# Tuning a nanobody against a RelE/ParE family toxin

The target, a bacterial RelE/ParE family toxin from a type II toxin-antitoxin system: MAWTTDYTDTALKQLRGLDKQSAKRILDFMDERVSGRDDPRAAGKALTGPLGGLWRYRVGDFRVICDIQDGALRVLVLQLGNRRDIYR

The starting binder, a 120-residue nanobody: QVQLQESGGGLVQAGGSLRLSCAASGSSIIDYVMGWYRQAPGKQRELVAHSLPEGSTNYADSVKGRFTISRDNAKNTVYLQMNSLKPEDTAVYYCNAVELLPTGGYTEYWGQGTQVTVSS

Predicted starting complex, target first:
Amino acid sequence: MAWTTDYTDTALKQLRGLDKQSAKRILDFMDERVSGRDDPRAAGKALTGPLGGLWRYRVGDFRVICDIQDGALRVLVLQLGNRRDIYR
Amino acid sequence: QVQLQESGGGLVQAGGSLRLSCAASGSSIIDYVMGWYRQAPGKQRELVAHSLPEGSTNYADSVKGRFTISRDNAKNTVYLQMNSLKPEDTAVYYCNAVELLPTGGYTEYWGQGTQVTVSS
Repeated sequence: MAWTTDYTDTALKQLRGLDKQSAKRILDFMDERVSGRDDPRAAGKALTGPLGGLWRYRVGDFRVICDIQDGALRVLVLQLGNRRDIYR
Repeated sequence: QVQLQESGGGLVQAGGSLRLSCAASGSSIIDYVMGWYRQAPGKQRELVAHSLPEGSTNYADSVKGRFTISRDNAKNTVYLQMNSLKPEDTAVYYCNAVELLPTGGYTEYWGQGTQVTVSS
């Protein structure tokens, strides 16, 4: 199966705000874990509560929040950021 | 900050239809996760449907094929079309907006709710 990874304008803006090494690490993770895999849910965890139905990957200190669209074989990155941010 | 106002609730006979509206003000909802939740007396609030940025939608199993969430970004409004209503759909329906933050967190906002009552 050939899953694709796409990024929202918001996620792209967040990537551009990171240092180059962190941005590359996230992009490489998504390419390796999603584009080359049969199951995008083999890593990461389902979110609950108000973000229920969404999926989270962890890449070093960063969280990557995604909408996994099975019908389109597409993982859409909605946002990403440093996991140390304590926010409600 | 976003403020949410639901409308369109009421009394309807089983098999009927209602359309709920959630007008948002204070911020554009284009990048928000917009959702509808419901709570029947004595029950926990449950997700009915949510609409993600760029149009992906998800539904609770109990409403699939009967309910449709949609949004009109130009009017800053989210809708829930409810068809083939059943008495078990009786609940207070709440609009929910979730702002995904650049720092990795989120902020959520709730409307005050609108009552939907489905009589047999």

The site on the target includes strand residues I65, D67, I68, Q69, R74, L76, L78 and Q79, helical residues T10, K13, Q14, D85 and I86, and loop residues T8 and G49 through L54. At the start, the binder's CDR2 sits by target D67 and R74, while CDR3 reaches target P50, L51, Q14 and Q79. Numbering is sequential along each chain and follows no antibody scheme.

All structures and binding changes here are computed, not measured. Each step mutates the parent, meaning the best design so far.

## Step 1: D31E+V33L

In the binder's CDR1, D31 only grazes target T10, and V33 has no consistent partner. With D31E+V33L, this is likely a better binder than the parent.

E31 hydrogen-bonds to target T10, and L33 rests against target L51 and L54, although binder L100 loses its contact with L51. The longer side chains probably close gaps, but their contributions can't be separated. Both carry forward.

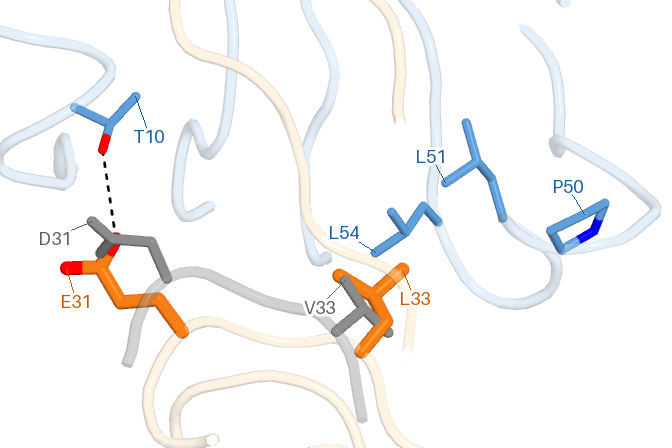
V33L and D31E by target T10, P50, L51 and L54, with old side chains gray, new ones orange and target residues blue. Only one of the repeated predictions is pictured each time, with dashes for its possible hydrogen bonds; some don't hold up in repeat predictions, and the text doesn't count them.

## Step 2: P102Q

Binder P102, in CDR3, makes a backbone hydrogen bond to target Q14. The P102Q variant's predicted affinity is higher than the parent's.

Q102 keeps that bond and also lies against target K13. The added reach may explain the gain, as might freeing the backbone from proline's ring. This becomes the parent.

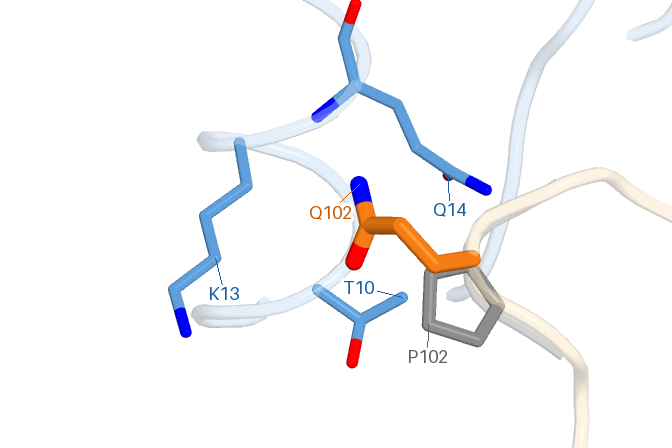
P102Q with target T10, K13 and Q14.

## Step 3: E31D+L33V+T103N+Y106W

Binder E31 bonds to target T10 near the like-charged D9, and L33 touches target L51 and L54. In CDR3, T103 has no stable contact and Y106 covers target P50 and L51. These four mutations loosen the binder's modelled grip.

D31 and V33 lose nearly all contact, and N103 only skims the target near D85. W106 keeps tyrosine's partners, which binder V98 now touches too. Undoing step 1 is a plausible cause, though the CDR3 changes may contribute. The parent stays.

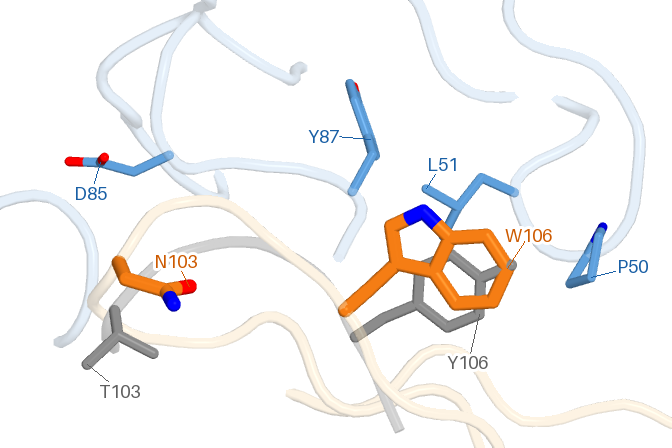
Y106W and T103N with target P50, L51, D85 and Y87.

## Step 4: E108W

Binder E108, late in CDR3, leans on target P50. The E108W variant is expected to bind less tightly than the parent.

Tryptophan touches the same proline and finds nothing more, so its large ring apparently buys no useful packing. The mutation is dropped.

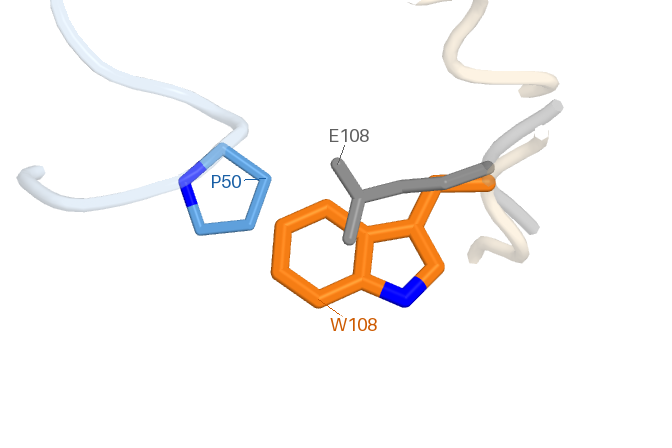
E108W beside target P50.

## Step 5: E108K

This time the glutamate against target P50 has its charge reversed. E108K likely makes a poorer binder than the parent.

K108 also touches that proline, so the contacts don't explain the loss. Both lysine and tryptophan remove a negative charge, which suggests a longer-range electrostatic role. The binder keeps E108.

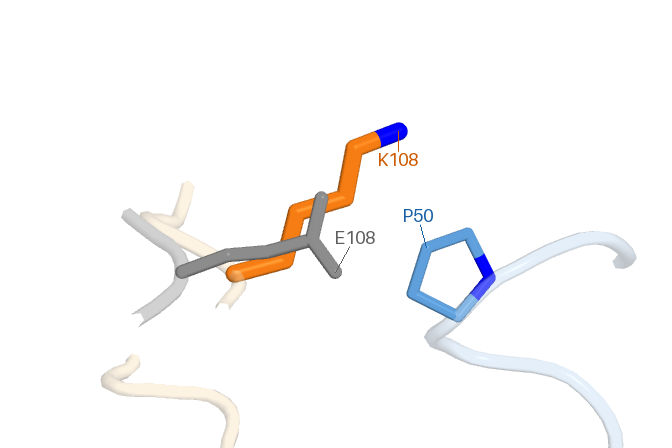
E108K beside target P50.

## Step 6: T103M+G105W

In CDR3, T103 has no regular partner, while G105 hydrogen-bonds through its backbone to target Q79. This variant's computed affinity is far lower than the parent's.

No reliable pose emerges, so there are no new contacts to read. Tryptophan may disrupt the close backbone approach that glycine allows, but T103M could share the blame. Neither is kept.

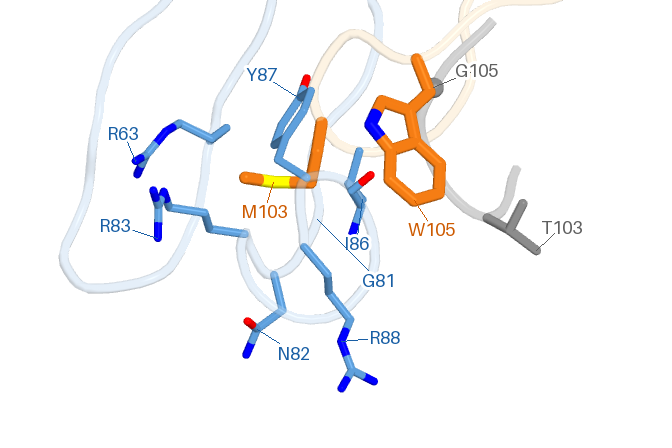
T103M+G105W laid onto the parent's pose, with target R63, G81, N82, R83, I86, Y87 and R88.

## Step 7: G105Y+E108L

Binder G105 supplies the backbone bond to target Q79, and E108 touches target P50. The two mutations greatly loosen the predicted grip.

Again the binder can't be placed with confidence. An aromatic residue at 105 is the common thread with step 6, although losing E108 probably costs something too. The parent is unchanged.

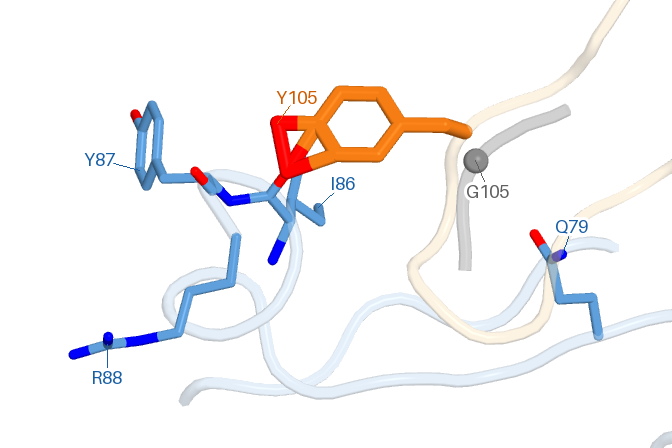
G105Y with target Q79, I86, Y87 and R88.

## Step 8: G104S

Binder G104, in CDR3, only brushes target Q14, Q79 and I86. The G104S variant is predicted to bind far less tightly than the parent.

Serine packs against target D85 and I86 and hydrogen-bonds to the D85 backbone, so lost contact is not the explanation. Glycine can adopt backbone angles that other residues find costly, and the loop may rely on that. G104 stays.

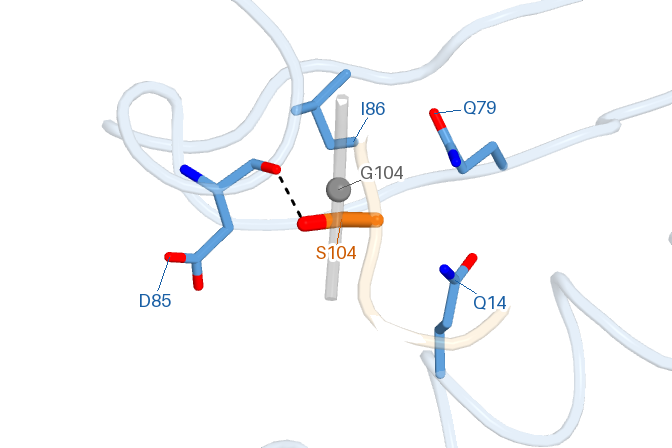
G104S with target Q14, Q79, D85 and I86.

## Step 9: E54P+G105A+Y106V+E108T

In CDR2, binder E54 forms a salt bridge with target R74 and touches L76. In CDR3, G105 bonds to target Q79, Y106 covers target P50 and L51, and E108 meets P50. With all four mutated, this is likely a much poorer binder than the parent.

P54 gives up the salt bridge, V106 no longer reaches target P50, and binder L33 parts from target L54. A105 and T108 keep the old contacts, and G104 gains a backbone bond to target Q79. Several losses probably add up, and the set is discarded.

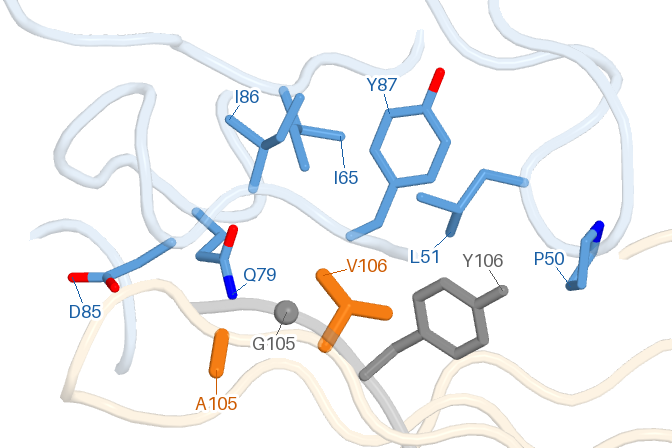
Y106V and G105A with target P50, L51, I65, Q79, D85, I86 and Y87.

## Step 10: H50K+L52H

In CDR2, H50 hydrogen-bonds to the backbone of target G52, and L52 lies against target L54 and D67. The variant's modelled affinity is higher than the parent's.

K50 bonds to the backbone of target P50 instead. H52 retains leucine's packing and adds a hydrogen bond to target D67. A flexible amine plausibly suits the loop's carbonyls, and a polar donor suits aspartate, though neither mutation is tested alone. Both join the parent.

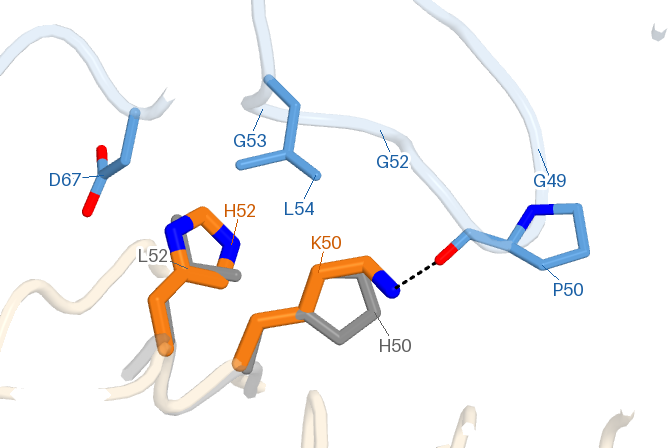
L52H and H50K with target G49, P50, G52, G53, L54 and D67.

## Step 11: E54Y+G104Q+G105S+Y106F

Binder E54 pairs with target R74, G104 makes only glancing contact, G105 bonds to target Q79, and Y106 covers target P50 and L51. Mutating all four sharply weakens the computed grip.

The pose shifts. Y54 trades the salt bridge for packing against target T8, L76 and L78, Q104 reaches target L47 and R56, and F106 keeps the old partners. The backbone bonds from binder 105 to target Q79 and from binder L101 to target Q14 disappear, suggesting that CDR3 has slipped from its seat. Nothing carries forward.

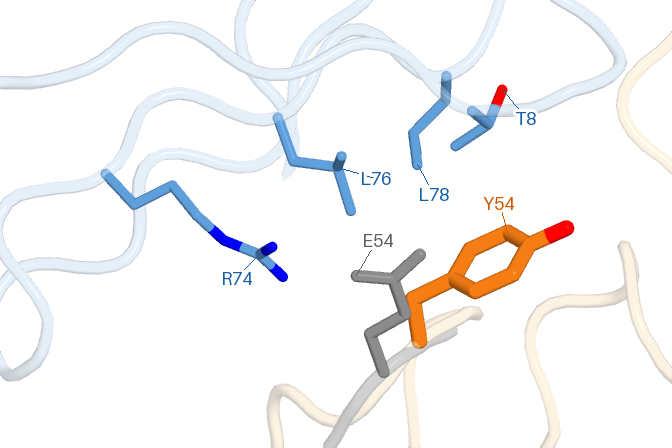
E54Y with target T8, R74, L76 and L78.

## Step 12: E31T+H52S+E54L+L101T

Binder E31 bonds to target T10 and the D9 backbone, close to D9's negative charge. H52 contacts target L54 and D67, E54 pairs with target R74, and L101 makes backbone bonds to target Q14 and Q79. This variant is expected to bind more tightly than the parent.

Binder L54 nestles among target D67, Q69, R74 and L76, with backbone bonds to D67 and Q69. T31 touches target T8 and removes the like-charge pairing, while S52 and T101 preserve the hydrogen bonds at their positions. Elsewhere, binder K50, P53 and L100 gain contacts with target G49, D67 and L51 respectively, and binder S56 loses its bond to D67.

A closer fit of CDR2 to the strand may outweigh the lost salt bridge, though no single mutation can take the credit. All four are kept.

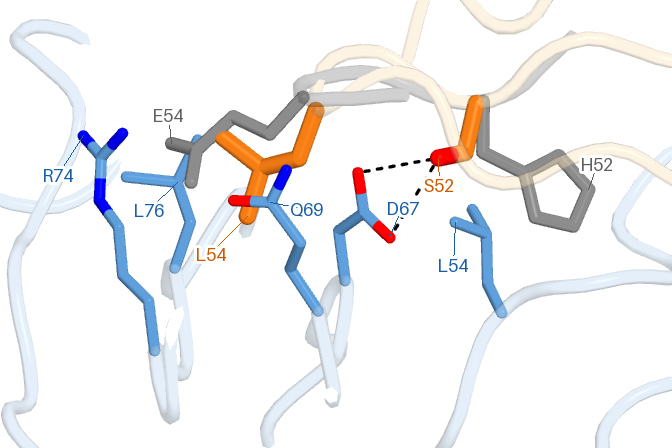
E54L and H52S with target L54, D67, Q69, R74 and L76, the old binder laid onto the new pose.

## Step 13: L54T

Binder L54 packs against target D67, Q69, R74 and L76 and bonds to the strand through its backbone. L54T likely gives a far poorer binder than the parent.

Threonine keeps the backbone bonds and adds a hydrogen bond to target D67, but it loses R74, and binder P53 lifts off D67. The extra bond apparently can't replace leucine's nonpolar reach. Leucine stays.

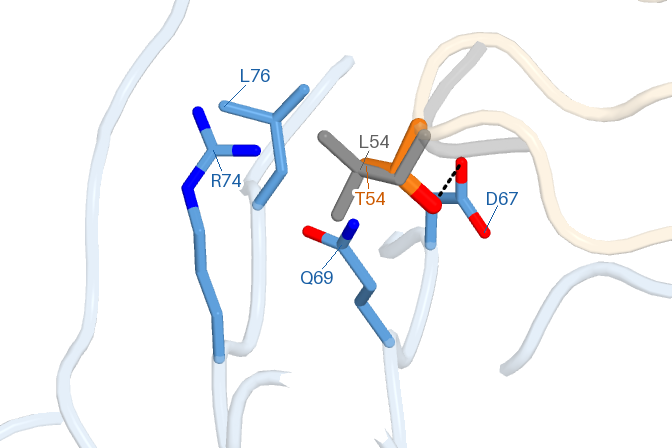
L54T with target D67, Q69, R74 and L76.

## Step 14: L54N

The same binder leucine, seated among target D67, Q69, R74 and L76, becomes a polar residue of similar size. Predicted affinity falls far below the parent's.

N54 touches only target Q69, and its backbone bonds are gone. Binder T31 and P53 also lose target T8 and L78 respectively. Nonpolar character seems to matter here beyond size alone, and the parent stands.

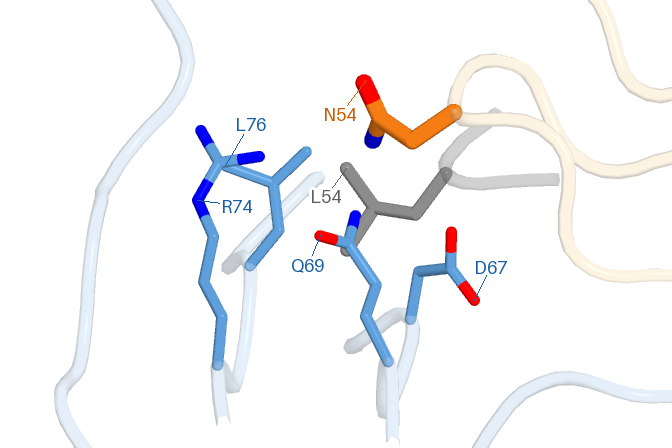
L54N with target D67, Q69, R74 and L76.

## Step 15: L54T+G105N

Both binder positions make backbone bonds, L54 to target D67 and Q69, and G105 to target Q79. Changing them together greatly loosens the modelled grip.

The prediction yields no trustworthy pose. L54T is already very costly alone, so this says little about G105N. Both are dropped.

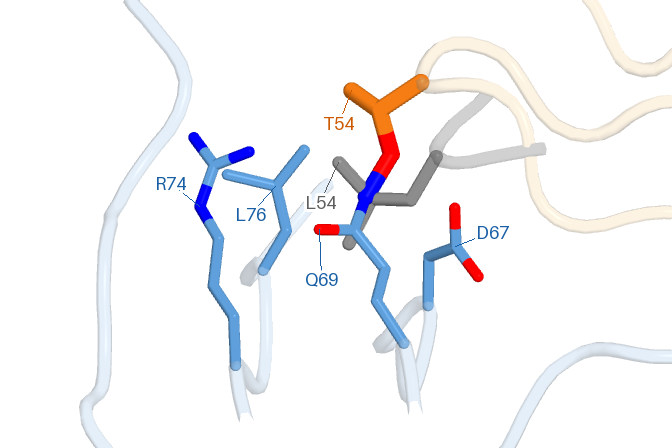
L54T with target D67, Q69, R74 and L76.

## Step 16: L54M+G104L

Binder L54 sits on the target strands around Q69 and L76, while G104 lightly skims target Q14, Q79 and I86. The variant is predicted to bind less tightly than the parent.

M54 keeps leucine's contacts and adds target I68, and L104 spreads over target R63, I65, Q79, L80, G81 and I86. However, binder T101 loses its bond to target Q14, Q102 leaves target K13, and T31 leaves target T8. Given step 8, a change in CDR3 shape is a reasonable suspect, perhaps partly offset by the new packing. The parent is retained.

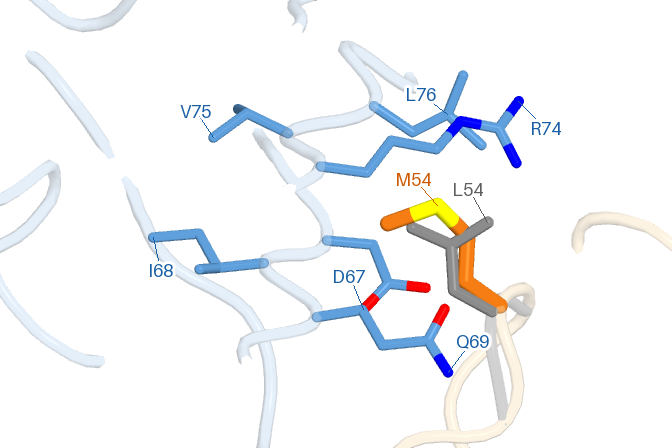
L54M with target D67, I68, Q69, R74, V75 and L76.

## Step 17: L33Y+K50V+L100H+G104N

Binder L33 touches target L51 and L54, and K50 bonds to the backbone of target G49, P50 and G52. L100 lies against target L51, I65, L78 and Q79, while G104 makes little contact. With these mutations, the design is likely a much poorer binder than the parent.

No dependable pose is found. Possible causes include polar rings on a hydrophobic patch, valine's lack of a side-chain donor, and the loss of glycine. None of the four is kept.

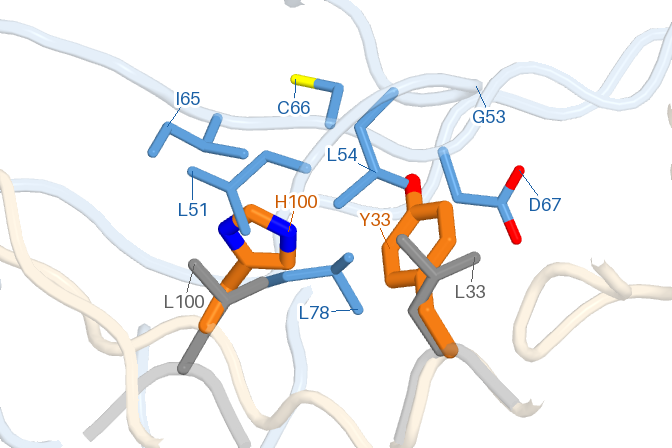
L100H and L33Y laid onto the parent's pose, with target L51, G53, L54, I65, C66, D67 and L78.

## Step 18: L100I+G104P

In CDR3, L100 contacts target L51, I65, L78 and Q79, and G104 grazes target Q14, Q79 and I86. The variant's computed affinity is far lower than the parent's.

I100 exchanges target I65 for target L54, and P104 just reaches target I86. As in step 16, binder T31, T101 and Q102 lose their contacts with target T8, Q14 and K13 respectively. Both variants replace G104, which again suggests altered loop shape, though L100I may contribute. The pair is discarded.

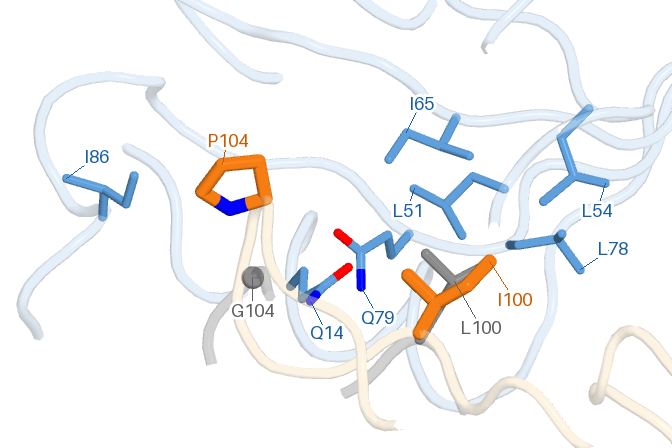
L100I+G104P with target Q14, L51, L54, I65, L78, Q79 and I86.

## What this target wants from a binder

The best design overall comes from step 12: QVQLQESGGGLVQAGGSLRLSCAASGSSIITYLMGWYRQAPGKQRELVAKSSPLGSTNYADSVKGRFTISRDNAKNTVYLQMNSLKPEDTAVYYCNAVELTQTGGYTEYWGQGTQVTVSS

Relative to the start, it carries D31T+V33L+H50K+L52S+E54L+L101T+P102Q. It is predicted to bind far better, and its interface is modelled with confidence.

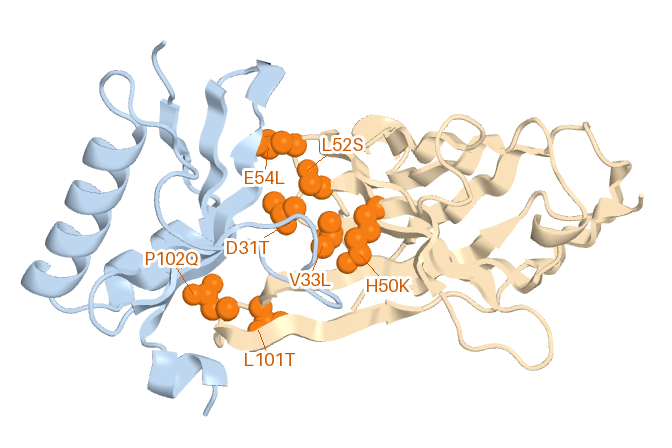
The whole final complex, with the target pale blue, the binder pale orange and side chains that differ from the start as orange spheres.

The predictions favor nonpolar packing in two places. Binder L33, L100 and Y106 gather around target L51 and its hydrophobic neighbors, while binder L54 lies among target D67, Q69, R74 and L76. Leucine at 54 has the most direct support, since threonine and asparagine each cause a large predicted loss alone.

Around this packing, they favor hydrogen-bond donors: lysine at binder 50 for the target loop's backbone, and serine or histidine at 52 for target D67. Glutamine is preferred over proline at 102, and glutamate over tryptophan or lysine at 108. Neutral T31 appears to suit the surface near target D9, although it is only tested within a group.

Finally, they favor a CDR3 that keeps its backbone bonds from 101, 102 and 105 to target Q14 and Q79. Every variant replacing G104 or G105 fares worse, though only G104 is tested alone. On this computed evidence, avoid replacing those glycines, putting a short polar residue at 54, or assuming that added contacts mean tighter binding.